Mutating a nanobody against a Pandoraea MmcQ/YjbR family DNA-binding protein

Target, an MmcQ/YjbR family DNA-binding protein from Pandoraea: MPSTISNSLLWIFEPLENDETFIPRKMFGADVAYVHGEQCLAVIDRDAPWDGLLVCTSREHHASLMGEMPVLRPHPVLGKWLYLPQSEAEFESVARHLTARVLAGDPRIGVEPKPRKPRKPRQPGK

Starting nanobody, numbered sequentially along the chain like the target: DVQLQASGGGSVQAGGSLRLSCVASQNVSSLSATGWYRQVPGSQRERVALITNGRPTLAGSVEGRFTISRDNAKNSIYLQMNNLKPEDSAVYYCRAFKGTLYWGQGTQVTVSS

Computed backbone of the complex, before any changes:
């Protein structure tokens, strides 16, 4: 049977699958995890710098997150997000730590999805 | 669809307290990721407090001063705000998840120094 070719890094999202708010989305060759209504993580399995895990965050949280996980760095293209390259020796352990932080509701991880009138009503009526 | 009605905003001096309330049109026990966000003009909306899997989390800037809770009997979500500071002044929005996000209308909080 043919299988859907999938991102080899999707195993990173497995701990999130038990959270009722987890919504996976595909975006231009990346897989994105929405958790608790926020865009939290993306995994990409291409060539550097698109080969690993992106942490959806803002620049105000960089120092704190990188202090806790020194292997994280700003993504060279998406600079407000942090990047964990797949080539890092600590990749798996830091990826697991990041998913645990997302499940715990870490306020440094997660960005508000941009408002979209045709897809997601933001406020009812009026 | 879920409708959320926020109330409880107002003006208060620094050091004061306010309690925001958000009443849901559906059982609040059927909602996930319930919480409060705030927005200052010219800035992006930011998370203040969120309940996920029954656990509350708070933004670092409000930790120790704010408490979020749910009351299933009153179908409500609350934000207790103590020791308010001028930087807490914002429009506060309640939010919930049920298949997608639903937002309440804002309620203004103004803290004067």
């Amino acid at each position: 049977m043919p299988s859907t070719i999938s991102n080899s890094l999707l195993w990173i999202f497995e701990p999130l699958e038990n959270d009722e708010t987890f919504i996976p989305r595909k975006m231009f060759g990346a897989d994105v995890a929405y958790v608790h209504g926020e865009q939290c993580l993306a995994v990409i399995d291409r060539d550097a710098p698109w080969d690993g895990l992106l942490v959806c965050t803002s620049r105000e949280h960089h120092a704190s997150l990188m202090g806790e996980m020194p292997v994280l760095r700003p993504h060279p293209v998406l600079g407000k997000w942090l990047y964990l390259p797949q080539s890092e020796a600590e990749f798996e352990s830091v990826a697991r730590h990041l998913t645990a932080r997302v499940l715990a509701g870490d306020p440094r991880i997660g960005v508000e999805p941009k408002p979209r009138k045709p897809r997601k009503p933001r406020q009812p009526g009026k | 669809d879920v409708q959320l009605q926020a109330s409880g905003g107002g003006s208060v001096q620094a050091g004061g307290s306010l309690r925001l309330s958000c009443v849901a049109s559906q059982n609040v026990s059927s909602l996930s990721a319930t919480g409060w966000y705030r927005q200052v003009p010219g800035s992006q909306r930011e998370r203040v407090a969120l309940i996920t899997n029954g656990r509350p989390t708070l933004a670092g800037s409000v930790e120790g001063r704010f408490t979020i809770s749910r009351d299933n009997a009153k179908n409500s979500i609350y934000l207790q705000m103590n020791n308010l500071k001028p930087e807490d002044s914002a429009v506060y929005y309640c939010r919930a998840f049920k298949g997608t996000l639903y937002w309440g209308q804002g309620t203004q909080v103004t803290v004067s120094s």

All structures and binding effects here were computed rather than measured, and they may be mistaken.

The first design took the starting nanobody as the template and introduced R55→I in CDR2, where the arginine had no steady contact with the target. The mutation was predicted to be strongly destabilizing for binding. The variant could not be placed on the target with confidence, and the contacts did not explain why.

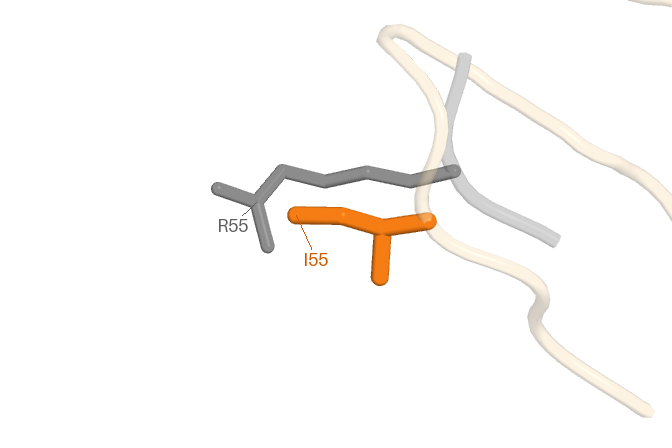
R55→I, with no target residue near enough to draw; in the close-ups the old side chain is gray, the new one orange and target residues blue. These views use one predicted model apiece and draw its polar contacts as dashes; only those that persist from model to model count as bonds in the text.

Next came P56→I, at a neighboring CDR2 position that also lacked a steady target contact. This change greatly decreased the binder's predicted affinity, and no reliable complex emerged. Proline restricts the backbone, so its removal may have altered the loop, although nothing at the interface confirmed this.

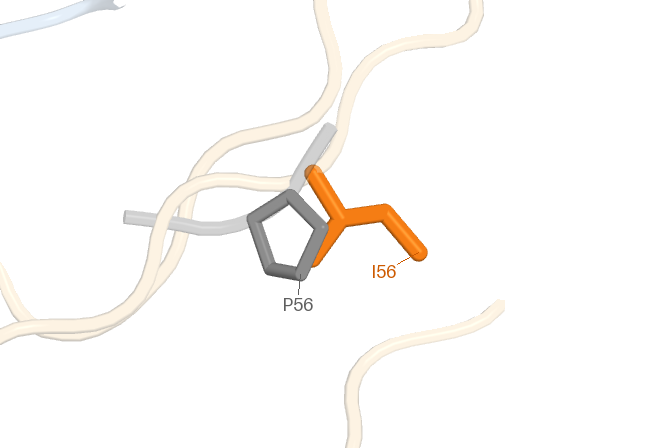
P56→I, with no target residue close enough to show.

The third design combined L50→F and T52→I in CDR2. Both original side chains rested against the target's H36. Relative to the template, the pair greatly weakened the modelled association and left the binding mode unresolved. Two larger side chains may have crowded the histidine, but their separate effects could not be told apart.

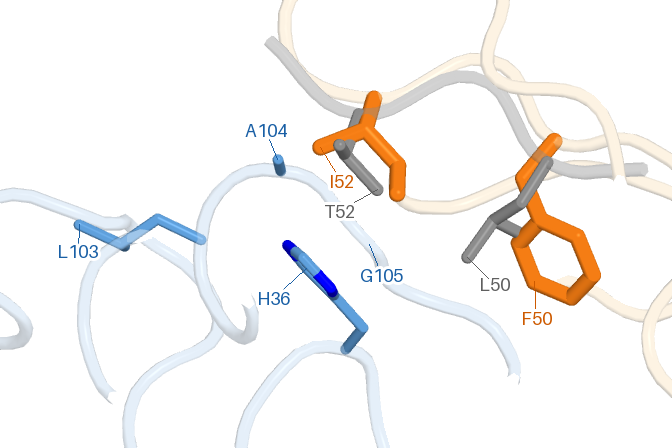
L50→F and T52→I with target residues H36, L103, A104 and G105.

In CDR3, F97→S replaced an aromatic ring that lay against the target's T21 and I23. The variant showed much poorer predicted binding, with no dependable pose. A small, polar serine probably could not cover the nonpolar surface offered by the threonine's methyl group and the isoleucine.

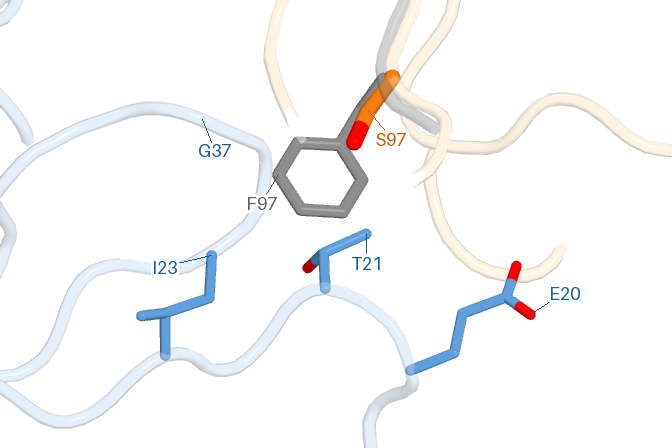
F97→S, overlaid on the template's pose, with target residues E20, T21, I23 and G37.

F97→E put a longer, charged side chain in place of the same ring on target T21 and I23. Adding it was expected to make binding far weaker, and the complex was again uncertain. Glutamate would also bring negative charge near the target's E20, but serine had fared badly without a charge, so loss of the ring was the simpler explanation for both.

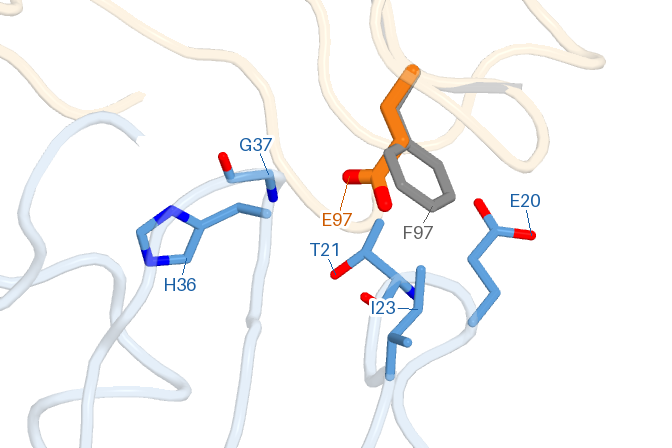
F97→E, overlaid on the template's pose, with target residues E20, T21, I23, H36 and G37.

The sixth design carried L58→K in CDR2, where the leucine only grazed the target's P107. This variant was predicted to bind far less tightly than the template, and it found no convincing position on the target. So slight a contact hardly accounted for the result. The position may have needed a hydrophobic side chain to support the binder's own structure.

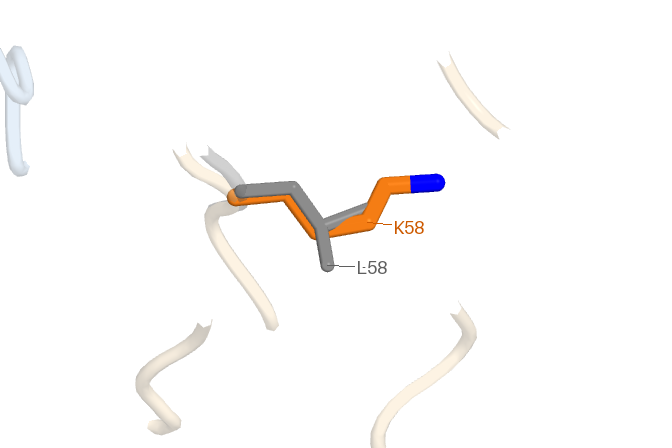
L58→K, overlaid on the template's pose, with no target residue in drawing range.

T52→D changed one of the CDR2 residues lying against target H36, this time on its own. The computed effect on binding was severely destabilizing, and no trustworthy pose was obtained. Aspartate lacks threonine's methyl group and would place a negative charge near the target's acidic D19 and E20. Either difference could have hurt.

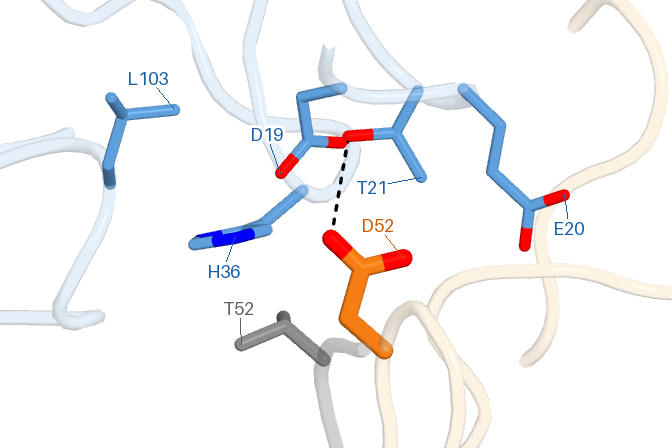
T52→D with target residues D19, E20, T21, H36 and L103.

The eighth design paired S32→L with T34→S in CDR1. S32 lay against the target's E20 and hydrogen-bonded to it, while T34 had no steady target contact. Together the changes decreased the binder's predicted affinity. L32 merely brushed target E20 and T21, and S34 still made no lasting contact. Elsewhere, binder T52 left target H36, and binder T57 lost its hydrogen bond to the backbone of target G105. In exchange, the binder's R47 hydrogen-bonded to H36, its R95 formed a salt bridge with E112 and its F97 settled against G37. The losses apparently outweighed these gains, though neither mutation could be singled out.

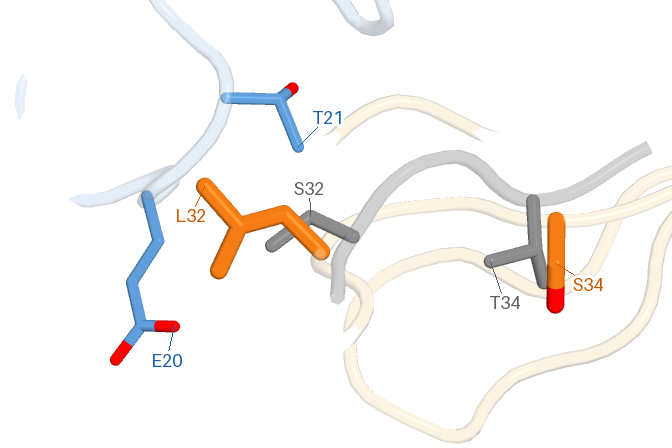
S32→L and T34→S with target residues E20 and T21.

R95→I and Y102→F were then made together in CDR3. R95 hydrogen-bonded to the backbone of target H36, and Y102 had no steady contact. Relative to the template, they sharply weakened the predicted association, leaving no credible complex. Isoleucine's side chain cannot donate a hydrogen bond, which offered a plausible reason, but the missing tyrosine hydroxyl might also have mattered.

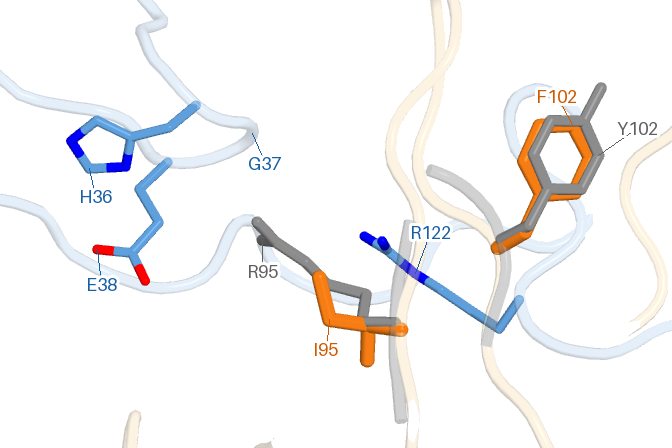
R95→I and Y102→F, overlaid on the template's pose, with target residues H36, G37, E38 and R122.

The tenth design combined P56→I with L58→Y in CDR2. The proline had no steady contact, and the leucine only skimmed target P107. This variant showed better predicted binding and became the template. I56 remained out of steady contact, and Y58 touched P107 just as lightly as the leucine had. The gains appeared elsewhere: binder N53 hydrogen-bonded to the backbone of target L103, binder R55 lay against target A104, and framework Y37 met target E112. The pair may have reshaped CDR2 so that it sat better on the target helix carrying L103 and A104. Since P56→I alone had fared badly, the tyrosine made the difference when I56 was present, though it was never tested alone.

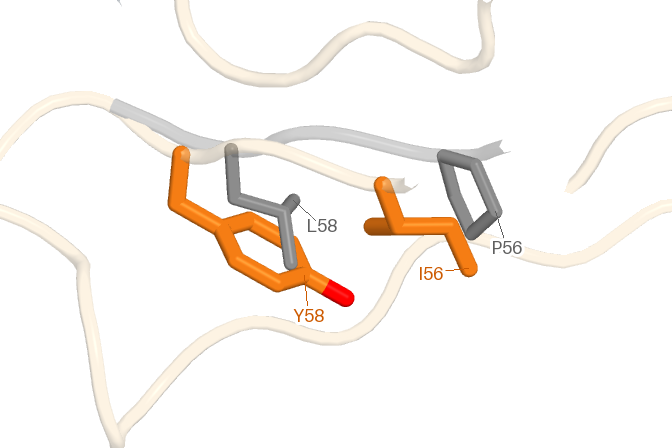
P56→I and L58→Y, with no target residue near enough to draw.

On the new template, K98→L and G99→S altered two CDR3 residues with no steady target contact. Adding them was expected to make binding much weaker, and the variant's placement was unreliable. The contacts offered no explanation. Glycine permits backbone angles that other residues disfavor, so a change in loop shape was one possibility.

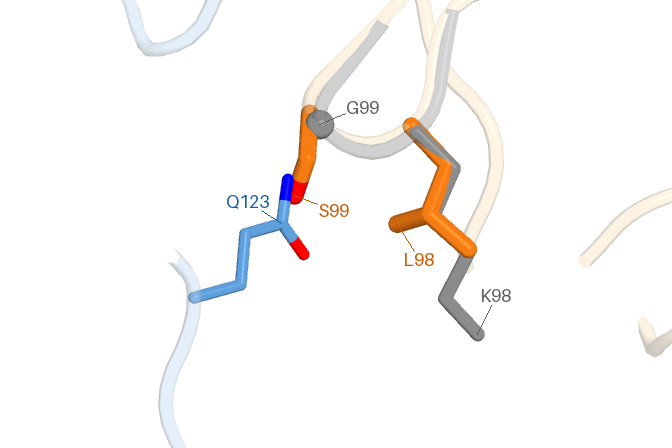
K98→L and G99→S, overlaid on the template's pose, with target residue Q123.

The twelfth design brought together A33→N in CDR1 and F97→Q in CDR3. A33 sat against target H36, and in this template F97 lay on target E20 and T21. The variant was predicted to bind much less tightly than the template, with no well-defined complex. This agreed with the earlier polar replacements of F97, although the larger residue at position 33 could also have crowded the histidine.

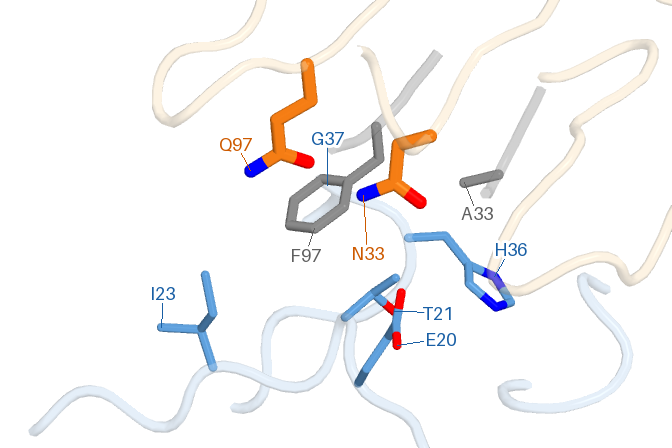
A33→N and F97→Q with target residues E20, T21, I23, H36 and G37.

L101→G removed a CDR3 side chain that rested on the target's G37. The mutation was predicted to destabilize binding greatly, and no pose could be trusted. A target glycine leaves its backbone exposed for a partner's side chain to cover. With glycine on the binder too, that packing was probably lost, and CDR3 may have become more flexible.

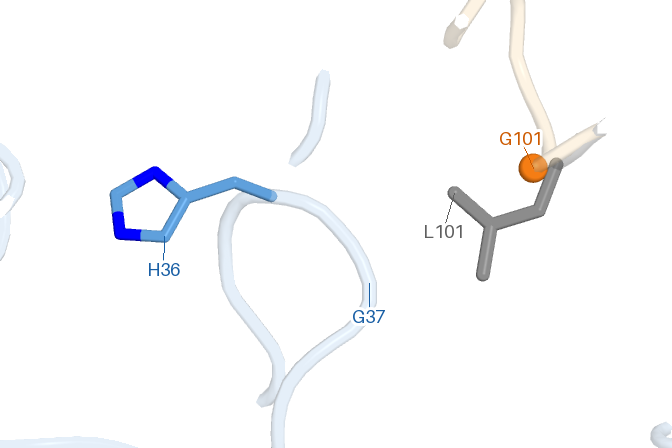
L101→G, overlaid on the template's pose, with target residues H36 and G37.

The next design combined S32→K with the reversion Y58→L. The serine touched and hydrogen-bonded to target E20, and the tyrosine made only glancing contact with target P107. These changes greatly lowered the binder's computed affinity and left its position uncertain. A lysine might have paired with E20, but the reversion restored the I56 and L58 combination that had fared badly in the second design. The lysine's own effect therefore remained unknown.

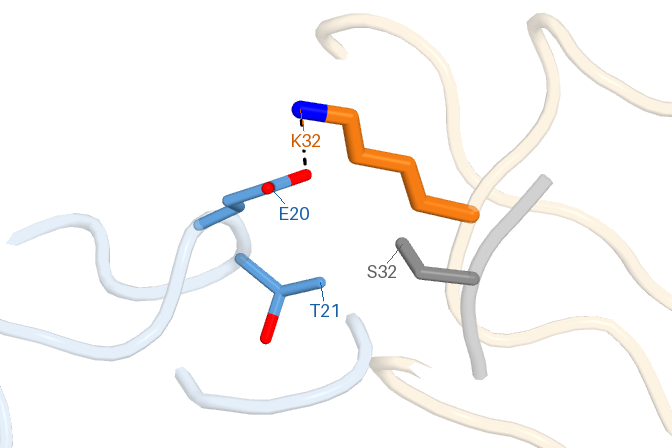
S32→K, from the design that also carried Y58→L, with target residues E20 and T21.

The fifteenth design introduced R55→S in CDR2 and G99→A in CDR3. R55 now lay against target A104, while G99 had no steady contact. Relative to the template, the modelled association was far weaker, and no reliable binding mode appeared. Serine probably lacked the reach to meet A104, but that contact could not be the whole story, since R55→I had been costly before it existed. The loss of G99, shared with the eleventh design, was another candidate.

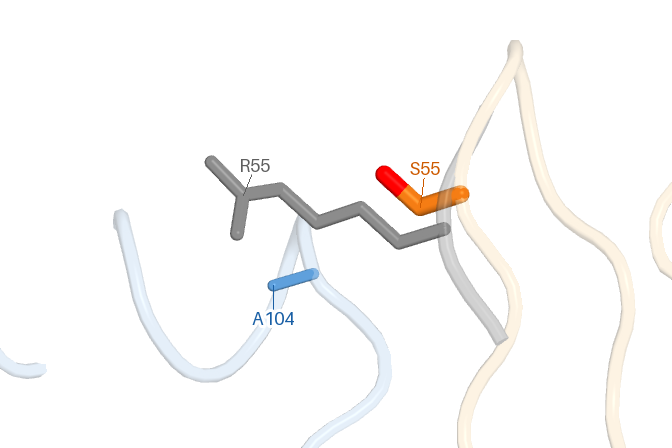
R55→S, from the design that also carried G99→A, with target residue A104.

T52→A shortened the CDR2 side chain that leaned on target H36. The variant showed far poorer predicted binding and could not be positioned with confidence. Alanine adds neither charge nor bulk, so this result, together with the aspartate and isoleucine variants, suggested that the site favored threonine's particular combination of a hydroxyl and a small branched shape.

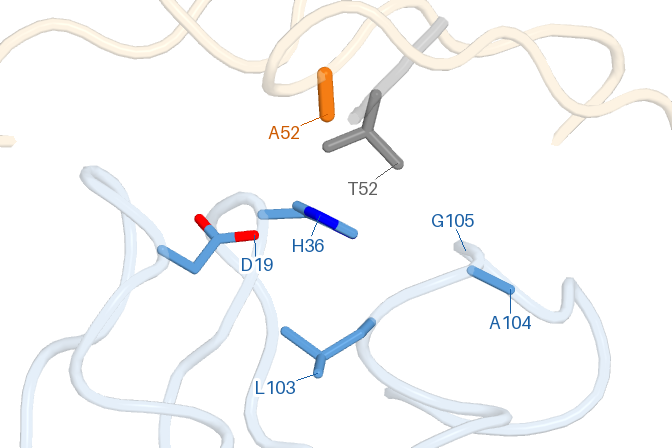
T52→A with target residues D19, H36, L103, A104 and G105.

L101→V placed a shorter, branched side chain where the CDR3 leucine rested on target G37. Adding it was expected to make binding tighter, and the mutation was kept. V101 still lay against G37, but the pose shifted. Binder Y37 now packed against target E38, binder R47 hydrogen-bonded to target H36, and binder R55 took over from N53 in hydrogen-bonding to the backbone of target L103. CDR1 gave up the hydrogen bond from S32 to target E20 and the contact between A33 and target H36. Unlike glycine, valine preserved a nonpolar surface against G37, and its smaller size may have let the binder settle into the new position.

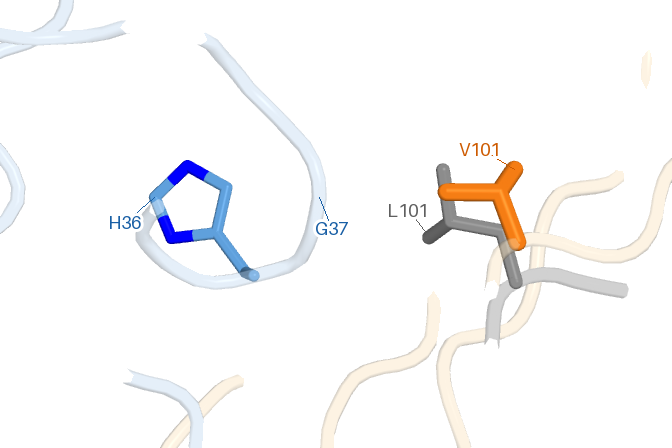
L101→V with target residues H36 and G37.

That design was the best overall. It carried P56→I, L58→Y and L101→V and was predicted to bind far better than the starting nanobody, although its modelled interface was only moderately confident.

Final nanobody: DVQLQASGGGSVQAGGSLRLSCVASQNVSSLSATGWYRQVPGSQRERVALITNGRITYAGSVEGRFTISRDNAKNSIYLQMNNLKPEDSAVYYCRAFKGTVYWGQGTQVTVSS

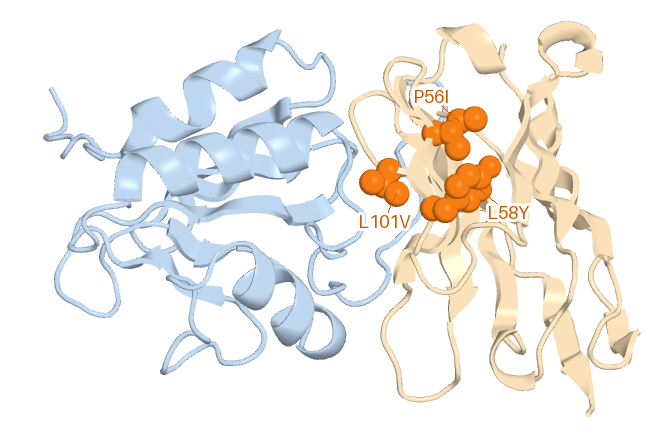
The final complex, with the target in pale blue, the binder in pale orange and the side chains that differ from the start as orange spheres.

For this target, the predictions favored a binder gathered around H36, G37 and E38. The binder's L50 lay against H36, R47 hydrogen-bonded to it and R95 hydrogen-bonded to its backbone. The two arginines also suited the acidic surface, with R47 forming a salt bridge to E38 and R95 another to E112. Framework aromatics added to this, Y37 hydrogen-bonding to E38 and both Y37 and W103 packing on E112. In CDR3, the predictions favored an aromatic ring at position 97 to cover target T21, H36 and G37, and a compact hydrophobic side chain at 101 against G37.

In CDR2, they favored threonine at 52, arginine at 55 to reach target L103 and A104, and isoleucine at 56 together with tyrosine at 58, a pair that seemed to act indirectly. Binder N53 hydrogen-bonded to target D19, and binder T57 rested on target G105. The predictions argued against polar replacements for F97, glycine at 101, lysine at 58 and I56 without Y58. Less certainly, because they were only tested in pairs, they also discouraged changes to S32, R95 and G99. Binder E46 remained close to the like-charged target E60, a possible repulsion that no design tested.